# Substitutions in an antibody Fv against a four helix bundle protein

Target, a four helix bundle protein: MNHADIEGMTNSRMTNDECQSAESPVYDLEERTAAFAETVIDFVLEIDRGPVTSPLISQLVRSATSVGANYCEADDAESKKDFRHKIGLCRKEARETKYWFRMVVRAMPETKKAARSLWKEANELHLIFSKIRCSCDKA

Starting Fv, with its heavy (H:) and light (L:) chains each numbered sequentially: VH: QVQLVQSGAEVKKPGSSVKVSCKASGYTDTDYPLSWVRQAPGQGLEWIGGISLLLGATNYNAKFQGRVTITVDKSTTTAYMELSSLRSEDTAVYFCARSIMPGLPGGMDVWGQGTTVTVSS VL: DIQMTQSPSSLSASVGDRVTITCKASQSIKWWLAWYQQKPGKAPKFLIYAADDLDSGVPDRFSGSGSGTDFTLTISSLQPEDFATYFCQQYKRLPYTFGQGTKLEIK

The two are predicted to dock like this:
């Protein structure tokens, strides 16, 4: 997949009839966390499996996909307390994902460039969920 | 604390456009969505649209049929709302307001002072 | 769009009274509801978010309750500065929508 295909391929969200989504900013986080997990999956599929890398890859994929999974559960929360808890889990998994990227780069230094951009997205997600959780605590 | 200061009153003719500015002052974080809300004389509040730089999203109330554009100049911490093809029913006070929460639906905890836009022939 | 309906449209009350204003959503908004106070010629003032959480500096005579579709703003002992118009607002789903307002007047 070349760079031009990626840049030119914005999904149906760029159509005229869908640019004015009725969904809140919360809906945008669902897509952003899903896209992050998909990119992490693509990243790990290019890593040779071995005794050191297999366990690290497993942990990275689990934590990266859990960010979005817990966000979906937050969206379905039945109480403010449950929502806050699920946002806290999103924050925790985003932070943990940063740690696993560090471990993968240590084991596979050639991945450093690709891992850096994904680490940056994990860091931004960690910051976003930290701020959301802090806002929930203002009561 | 954060304050939102809006541009001054405007008198416009039907068919023209208006661009209202909203400058944040004090400690401000562009991670919080900014909304535009209007209030016609003697009427309630109507959400026009909002922008979240954090999420890379701009959302508009479909009622405005593509007549509205919301932008932010991060270097000056100034948001703009431009409403085109003005009609007499667009006469209102226009407010900018900041969401209490980054990246989530939020009540609007900081409001600008309002900008009166009068559309008359 | 989610419709927000307030009751009553207006009411008269005396200082010291307990006042209740209701807000009904056309579909569940869980707890994603805010309350605002607006005086003539001024911007709305944020009172309550998440149905029942008071904003910093709001007097504790203000309280919110409810979830789902039915919400209530209560002023436990009305003060002279509380005469204003009150709005509810849902922020569960875009577009954000407001109730039509409740004008609270001194008797």
């Amino acid at each position: 997949m070349n760079h031009a295909d990626i840049e030119g391929m914005t999904n149906s969200r760029m159509t005229n009839d869908e640019c004015q989504s009725a969904e809140s900013p919360v809906y945008d986080l669902e897509e952003r966390t899903a896209a992050f997990a998909e990119t992490v999956i693509d990243f790990v599929l290019e890593i040779d499996r071995g005794p050191v890398t297999s366990p690290l890859i497993s942990q990275l994929v689990r934590s990266a996909t859990s960010v979005g999974a817990n966000y979906c559960e937050a969206d379905d929360a039945e109480s403010k307390k449950d929502f806050r808890h699920k946002i806290g889990l999103c924050r925790k998994e985003a932070r943990e994902t940063k740690y696993w990227f560090r471990m993968v780069v240590r084991a596979m230094p050639e991945t450093k460039k690709a891992a850096r951009s994904l680490w940056k997205e994990a860091n931004e997600l960690h910051l976003i969920f930290s701020k959301i959780r802090c806002s929930c605590d203002k009561a | 604390q954060v304050q939102l200061v809006q541009s001054g009153a405007e008198v416009k003719k039907p068919g023209s456009s208006v661009k209202v500015s909203c400058k944040a002052s004090g400690y401000t974080d562009t991670d919080y969505p900014l909304s535009w809300v209007r209030q016609a004389p003697g009427q309630g509040l109507e959400w026009i649209g909002g922008i979240s730089l954090l999420l890379g999203a701009t959302n508009y109330n479909a009622k405005f049929q593509g007549r509205v554009t919301i932008t932010v100049d991060k270097s000056t911490t100034t948001a703009y709302m431009e409403l085109s093809s003005l009609r007499s029913e667009d006469t209102a006070v226009y407010f900018c307001a900041r969401s209490i929460m980054p990246g989530l639906p939020g009540g609007m905890d900081v409001w600008g002072q309002g900008t009166t836009v009068t559309v008359s022939s | 769009d989610i419709q927000m309906t307030q009751s009553p449209s207006s009411l008269s009350a005396s200082v010291g009274d307990r006042v209740t204003i209701t807000c009904k959503a056309s579909q569940s908004i869980k707890w994603w509801l805010a309350w605002y106070q607006q005086k003539p010629g001024k911007a709305p003032k944020f009172l309550i978010y998440a149905a029942d959480d008071l904003d910093s500096g709001v007097p504790d005579r203000f309280s919110g309750s409810g979830s789902g579709t039915d919400f209530t703003l209560t002023i436990s002992s009305l003060q002279p500065e509380d005469f204003a118009t009150y709005f509810c607002q849902q922020y569960k789903r875009l577009p954000y929508t407001f109730g039509q307002g409740t004008k609270l007047e001194i008797k």

All structures and binding outcomes here are computed predictions rather than measurements.

## Mutant 1: H:D29->K and L:Y49->L

H:D29 in CDR-H1 forms a salt bridge with target K131, and the framework residue L:Y49 hydrogen-bonds to the backbone of target A139. Per the model, binding after both substitutions moves downward from the starting design, which remains the running best.

The mutant cannot be placed reliably on the target. A lysine facing target K131 may be repelled, and leucine lacks the tyrosine hydroxyl, but the two effects cannot be separated.

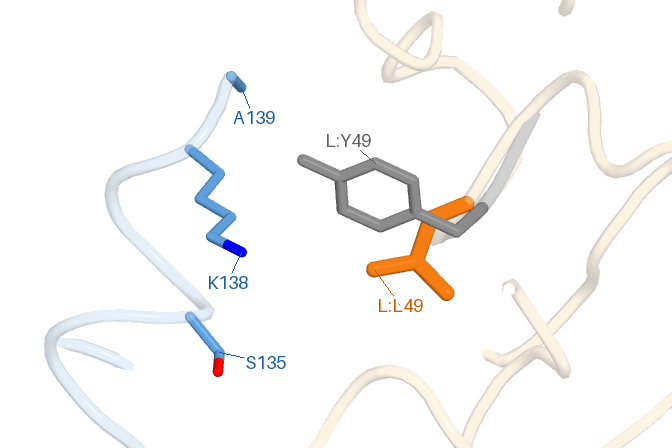
L:Y49->L, laid onto the earlier pose, with the old side chain in gray, the new in orange, and target S135, K138 and A139 in blue. Only one of the repeated predictions is pictured each time, with dashes for its possible hydrogen bonds; a bond that most other predictions lack is treated as absent in the text.

## Mutant 2: L:K30->Y and L:K92->S

L:K30 in CDR-L1 hydrogen-bonds to the backbone of target D75 and A77, while L:K92 in CDR-L3 has no stable contact. If these substitutions were made, binding would probably be compromised, and neither is kept.

No dependable bound structure emerges. Removing two positive charges near an acidic stretch of the target may weaken attraction, or the bulky tyrosine may fit poorly.

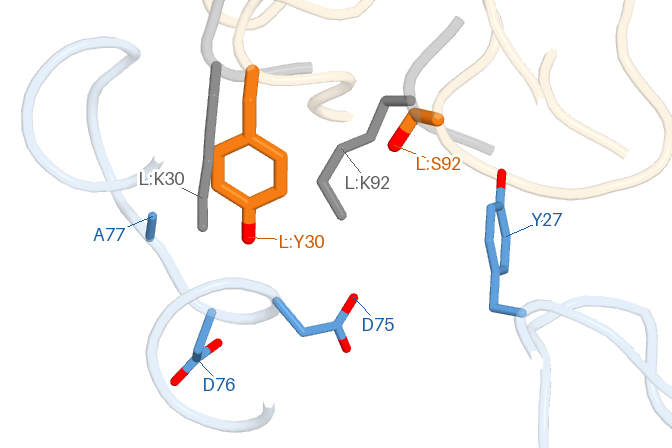
L:K30->Y and L:K92->S, with target Y27, D75, D76 and A77.

## Mutant 3: L:A50->V and L:Y96->F

The backbone of L:A50 in CDR-L2 hydrogen-bonds to target K80, and L:Y96 in CDR-L3 makes no lasting contact. The pair is likely a setback, so the starting design stands.

The model settles on no clear binding mode. Branched valine might crowd target K80, or the lost tyrosine hydroxyl might matter within the Fv.

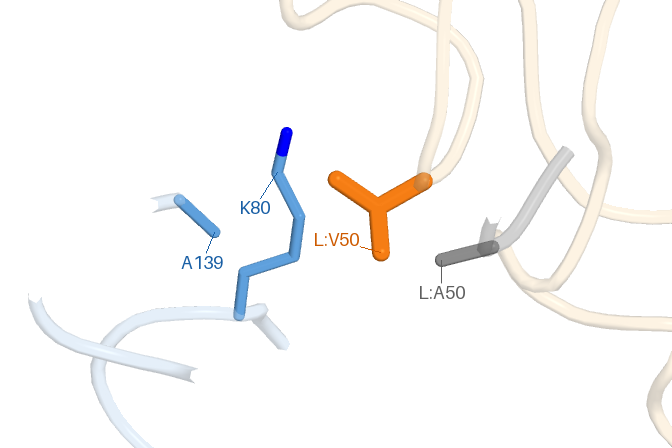
L:A50->V, with target K80 and A139.

## Mutant 4: H:D31->T

H:D31 in CDR-H1 rests against target K131 and forms a salt bridge with it. The substitution is predicted to spare affinity without raising it, and it is not carried forward.

In a shifted pose, threonine still lies against target K131 but cannot pair with its charge. This salt bridge therefore appears dispensable.

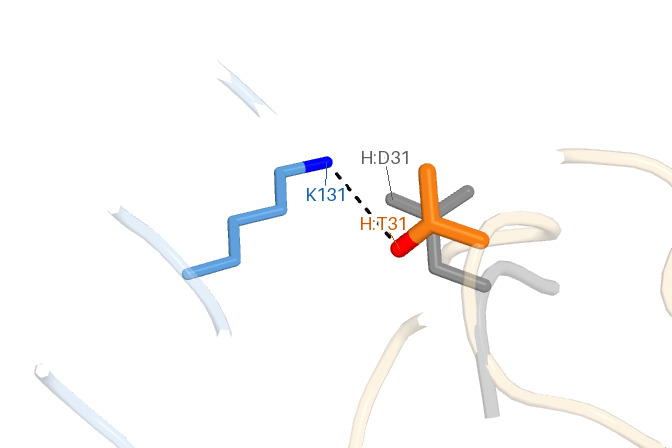
H:D31->T, with target K131.

## Mutant 5: H:T58->I

H:T58 in CDR-H2 has no consistent contact with the target. H:T58->I is likely an improvement, and this mutant becomes the running best.

Isoleucine finds no regular partner either. The pose shifts, and the salt bridge between H:D29 and target K131 disappears. The contacts do not explain the gain, which may reflect an indirect effect on the loop.

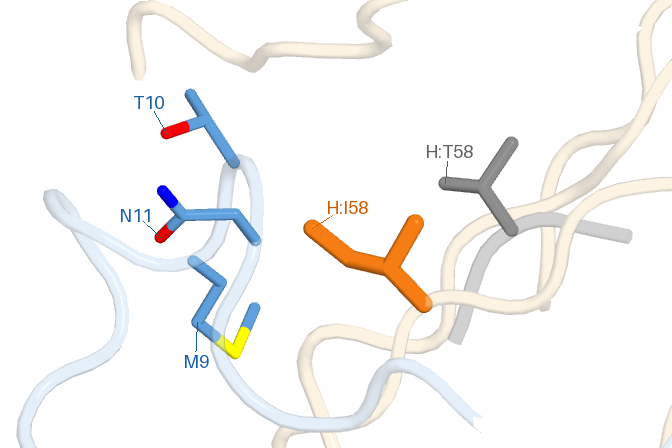
H:T58->I, with target M9, T10 and N11.

## Mutant 6: H:M101->R and L:K30->G

In the running best, H:M101 in CDR-H3 grazes target I132, S135 and C136. L:K30 hydrogen-bonds to the backbone of target D76 and A77 and forms a salt bridge with that aspartate. Modelled binding after both substitutions moves neither up nor down appreciably, and neither is retained.

The pose shifts, and neither new residue engages the target steadily. The lysine contacts seem expendable, although one substitution could be offsetting the other.

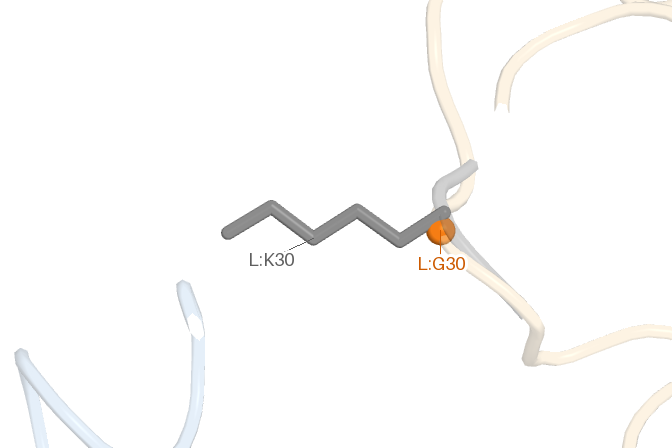
L:K30->G, with the old binder laid onto the new pose and no target residue near enough to draw.

## Mutant 7: H:P105->N and L:Y96->K

Neither H:P105 in CDR-H3 nor L:Y96 holds a persistent target contact. This mutant is predicted to bind about as tightly as the running best, which stays unchanged.

The new side chains also lack stable partners, but the pose adjusts. H:Y32 meets target K131, H:L54 meets target L127, and the H:I100 backbone hydrogen-bonds to target S135, while H:L104 leaves target I132. These changes may roughly cancel.

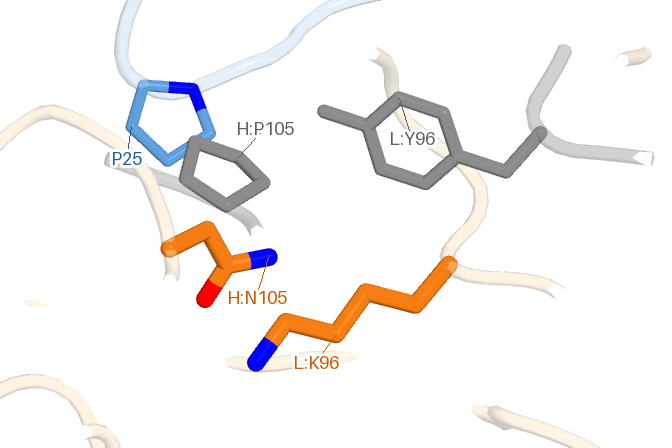
H:P105->N and L:Y96->K, with target P25.

## Mutant 8: L:K92->L

In the running best, L:K92 reaches target D75, making a salt bridge to its side chain and a hydrogen bond to its backbone. The substitution compromises predicted affinity and is dropped.

No trustworthy pose is obtained. Leucine can make neither polar interaction, which suggests that the charged amine matters here. Its loss may also contribute to the result for mutant 2.

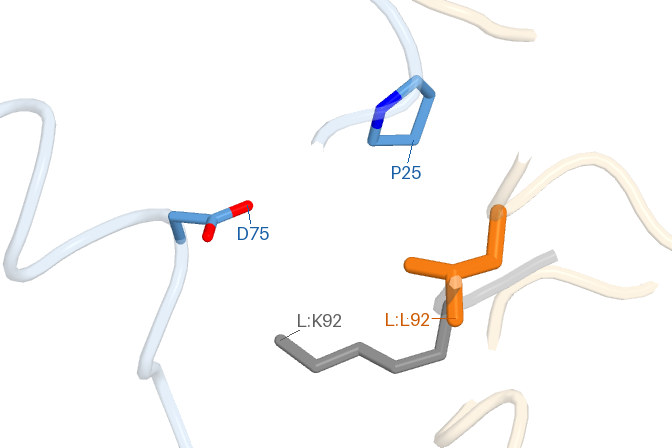
L:K92->L, with target P25 and D75.

## Mutant 9: H:S52->R and H:I58->E

In CDR-H2, H:S52 only brushes target M9, and H:I58 has no settled contact. The pair is expected to leave affinity about level, so serine and isoleucine stay.

The Fv adopts a different pose. H:R52 lies against target Y27 and hydrogen-bonds to its backbone, while H:E58 lightly touches the same residue. New contacts in a rearranged complex need not add up to a net benefit.

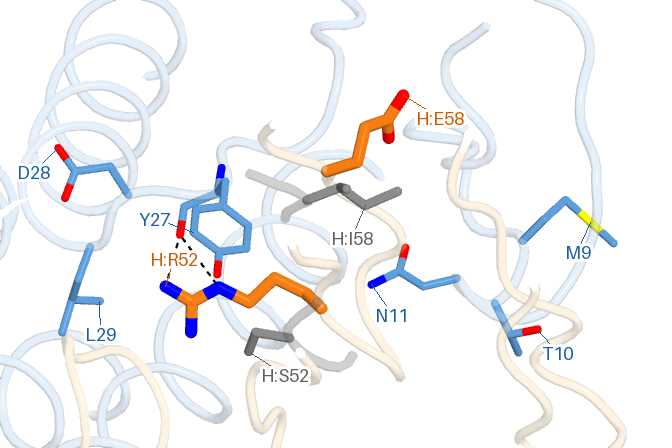
H:S52->R and H:I58->E, with target M9, T10, N11, Y27, D28 and L29.

## Mutant 10: L:W32->R

L:W32 in CDR-L1 sits against target F83. L:W32->R is likely an improvement, and it joins H:T58->I in the running best.

In a shifted pose, arginine lies along target D75, forming a salt bridge and a hydrogen bond to its backbone. A long cationic side chain plausibly suits this acidic helix end better than an indole. Elsewhere, H:L104 gains contact with target L29, and L:K30 with target E78. L:W31 takes over from L:K30 in hydrogen-bonding to the backbone of target A77 but stops packing there, and L:A50 loses its bond to target K80.

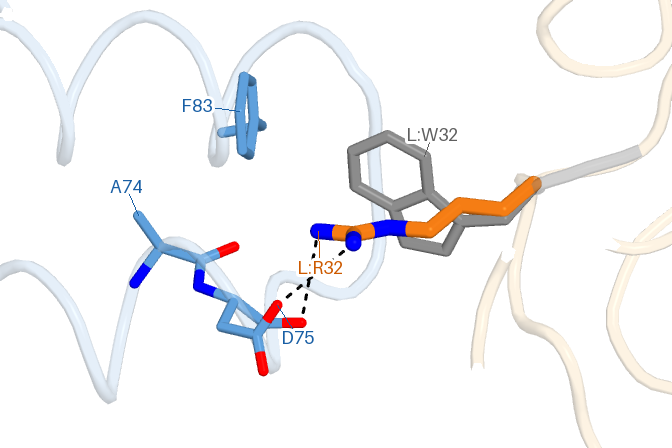
L:W32->R, with the old binder laid onto the new pose, beside target A74, D75 and F83.

## Mutant 11: L:W31->V

Besides bonding to the backbone of target A77, L:W31 in CDR-L1 covers target S79, K80 and F83. Per the model, binding after this substitution falls sharply, and tryptophan is retained.

The Fv docks differently, with valine against target D76. Valine is probably too small to span the surface under the indole, and its side chain cannot donate a hydrogen bond.

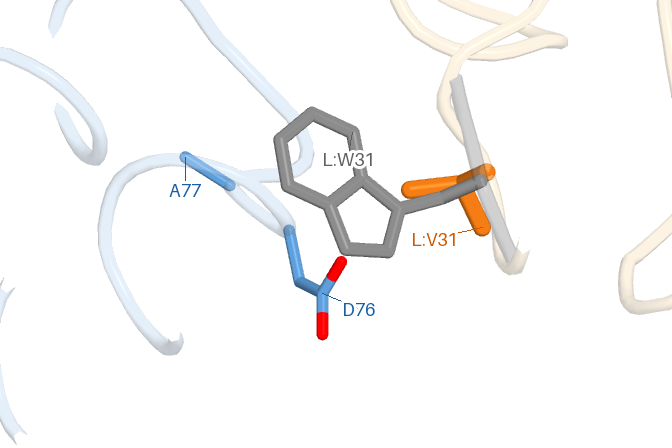
L:W31->V, with the old binder laid onto the new pose, beside target D76 and A77.

## Mutant 12: H:L55->I and L:K30->A

H:L55 in CDR-H2 nestles against target L29 and I128, and its backbone hydrogen-bonds to target R32. L:K30 forms salt bridges with target D76 and E78, bonding to the backbone of the first and leaning on the second. If both substitutions were made, binding would probably be greatly improved. Both enter the running best.

H:I55 keeps the leucine's contacts and adds target D28, while L:A30 retains only the packing against target E78. L:W31 gains a hydrogen bond to the backbone of target S79, and L:A50 recovers its bond to target K80. Isoleucine may fit the hydrophobic patch better, and alanine may let its neighbours settle, but neither can be credited alone.

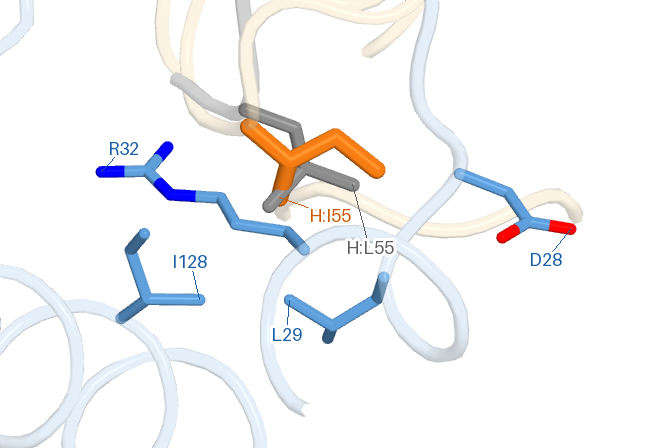
H:L55->I, with target D28, L29, R32 and I128.

## Mutant 13: H:L54->E

H:L54 in CDR-H2 presses against target I128 and K131. This mutant is predicted to bind far less tightly than the running best and is set aside.

H:E54 still touches target I128, and its backbone hydrogen-bonds to target R32. As the pose shifts, H:L53 meets target M14, H:M101 meets target F83, and L:R32 forms a salt bridge with target D75, while H:L104 leaves target Y71. The cost of placing a carboxylate against a nonpolar surface probably outweighs the added contacts.

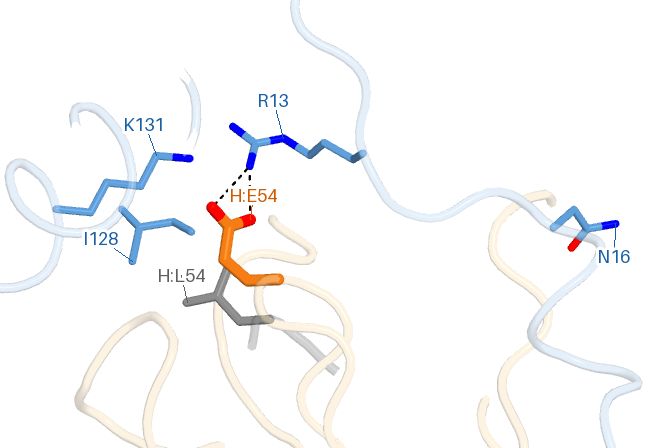
H:L54->E, with target R13, N16, I128 and K131.

## Mutant 14: H:G56->N and H:P102->Y

H:G56 in CDR-H2 skims target P25, V26, Y27 and R32, and H:P102 in CDR-H3 rests on target K131 and S135. The pair boosts predicted affinity and is carried forward.

H:N56 hydrogen-bonds to the backbone of target S24 and makes a backbone-to-backbone bond with target V26. H:Y102 stays against target K131 and bonds to target S135 through its own backbone. H:D29 regains its salt bridge with target K131, H:Y32 bonds to target K138, and H:M101 meets target S135. Meanwhile, H:I55 releases target D28, and H:L104 releases target L29 and Y71. The added polar interactions may outweigh the lost packing, though each substitution's share is unresolved.

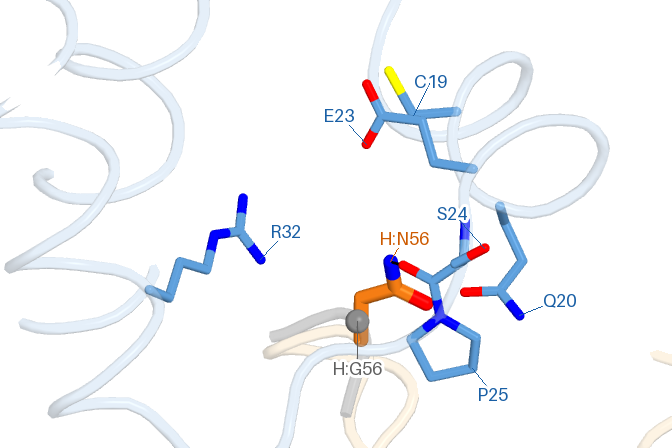
H:G56->N, with target C19, Q20, E23, S24, P25 and R32.

## H:L55->I, H:G56->N, H:T58->I, H:P102->Y, L:K30->A and L:W32->R combined

Mutant 14 is the overall best, with a confidently modelled interface and far better predicted binding than the starting design.

Its sequence: VH: QVQLVQSGAEVKKPGSSVKVSCKASGYTDTDYPLSWVRQAPGQGLEWIGGISLLINAINYNAKFQGRVTITVDKSTTTAYMELSSLRSEDTAVYFCARSIMYGLPGGMDVWGQGTTVTVSS VL: DIQMTQSPSSLSASVGDRVTITCKASQSIAWRLAWYQQKPGKAPKFLIYAADDLDSGVPDRFSGSGSGTDFTLTISSLQPEDFATYFCQQYKRLPYTFGQGTKLEIK

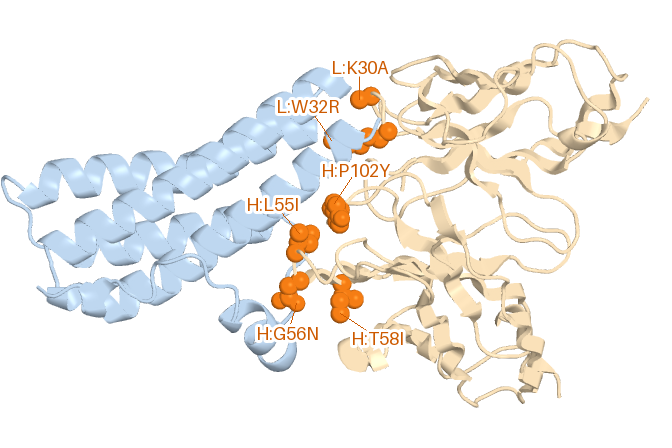
The whole final complex, with the target in pale blue, the binder in pale orange, and side chains that differ from the start as orange spheres.

The predictions favor nonpolar heavy-chain side chains over target L29, I128 and I132, supplied by H:L54, H:I55 and H:L104. Beside this patch, H:D29, H:D31 and H:Y102 surround target K131, although neither salt bridge appears essential. CDR-H2 follows the target loop from S24 to Y27, with H:N56 and H:N59 bonding to its backbone and H:A57 and H:I58 providing packing.

On the light chain, they favor a large aromatic, L:W31, over target S79, K80 and F83, with L:D52 and L:D53 complementing that lysine. Cationic L:R32 and L:K92 suit the region around target D75, and a small residue suffices at L:30.

The clearest changes to avoid are shrinking L:W31 to valine, placing an acid at H:54, and exchanging L:K92 for leucine. Lysine at H:29, leucine at L:49, tyrosine at L:30 and valine at L:50 also warrant caution, though each lowers predicted binding as part of a pair and is untested alone.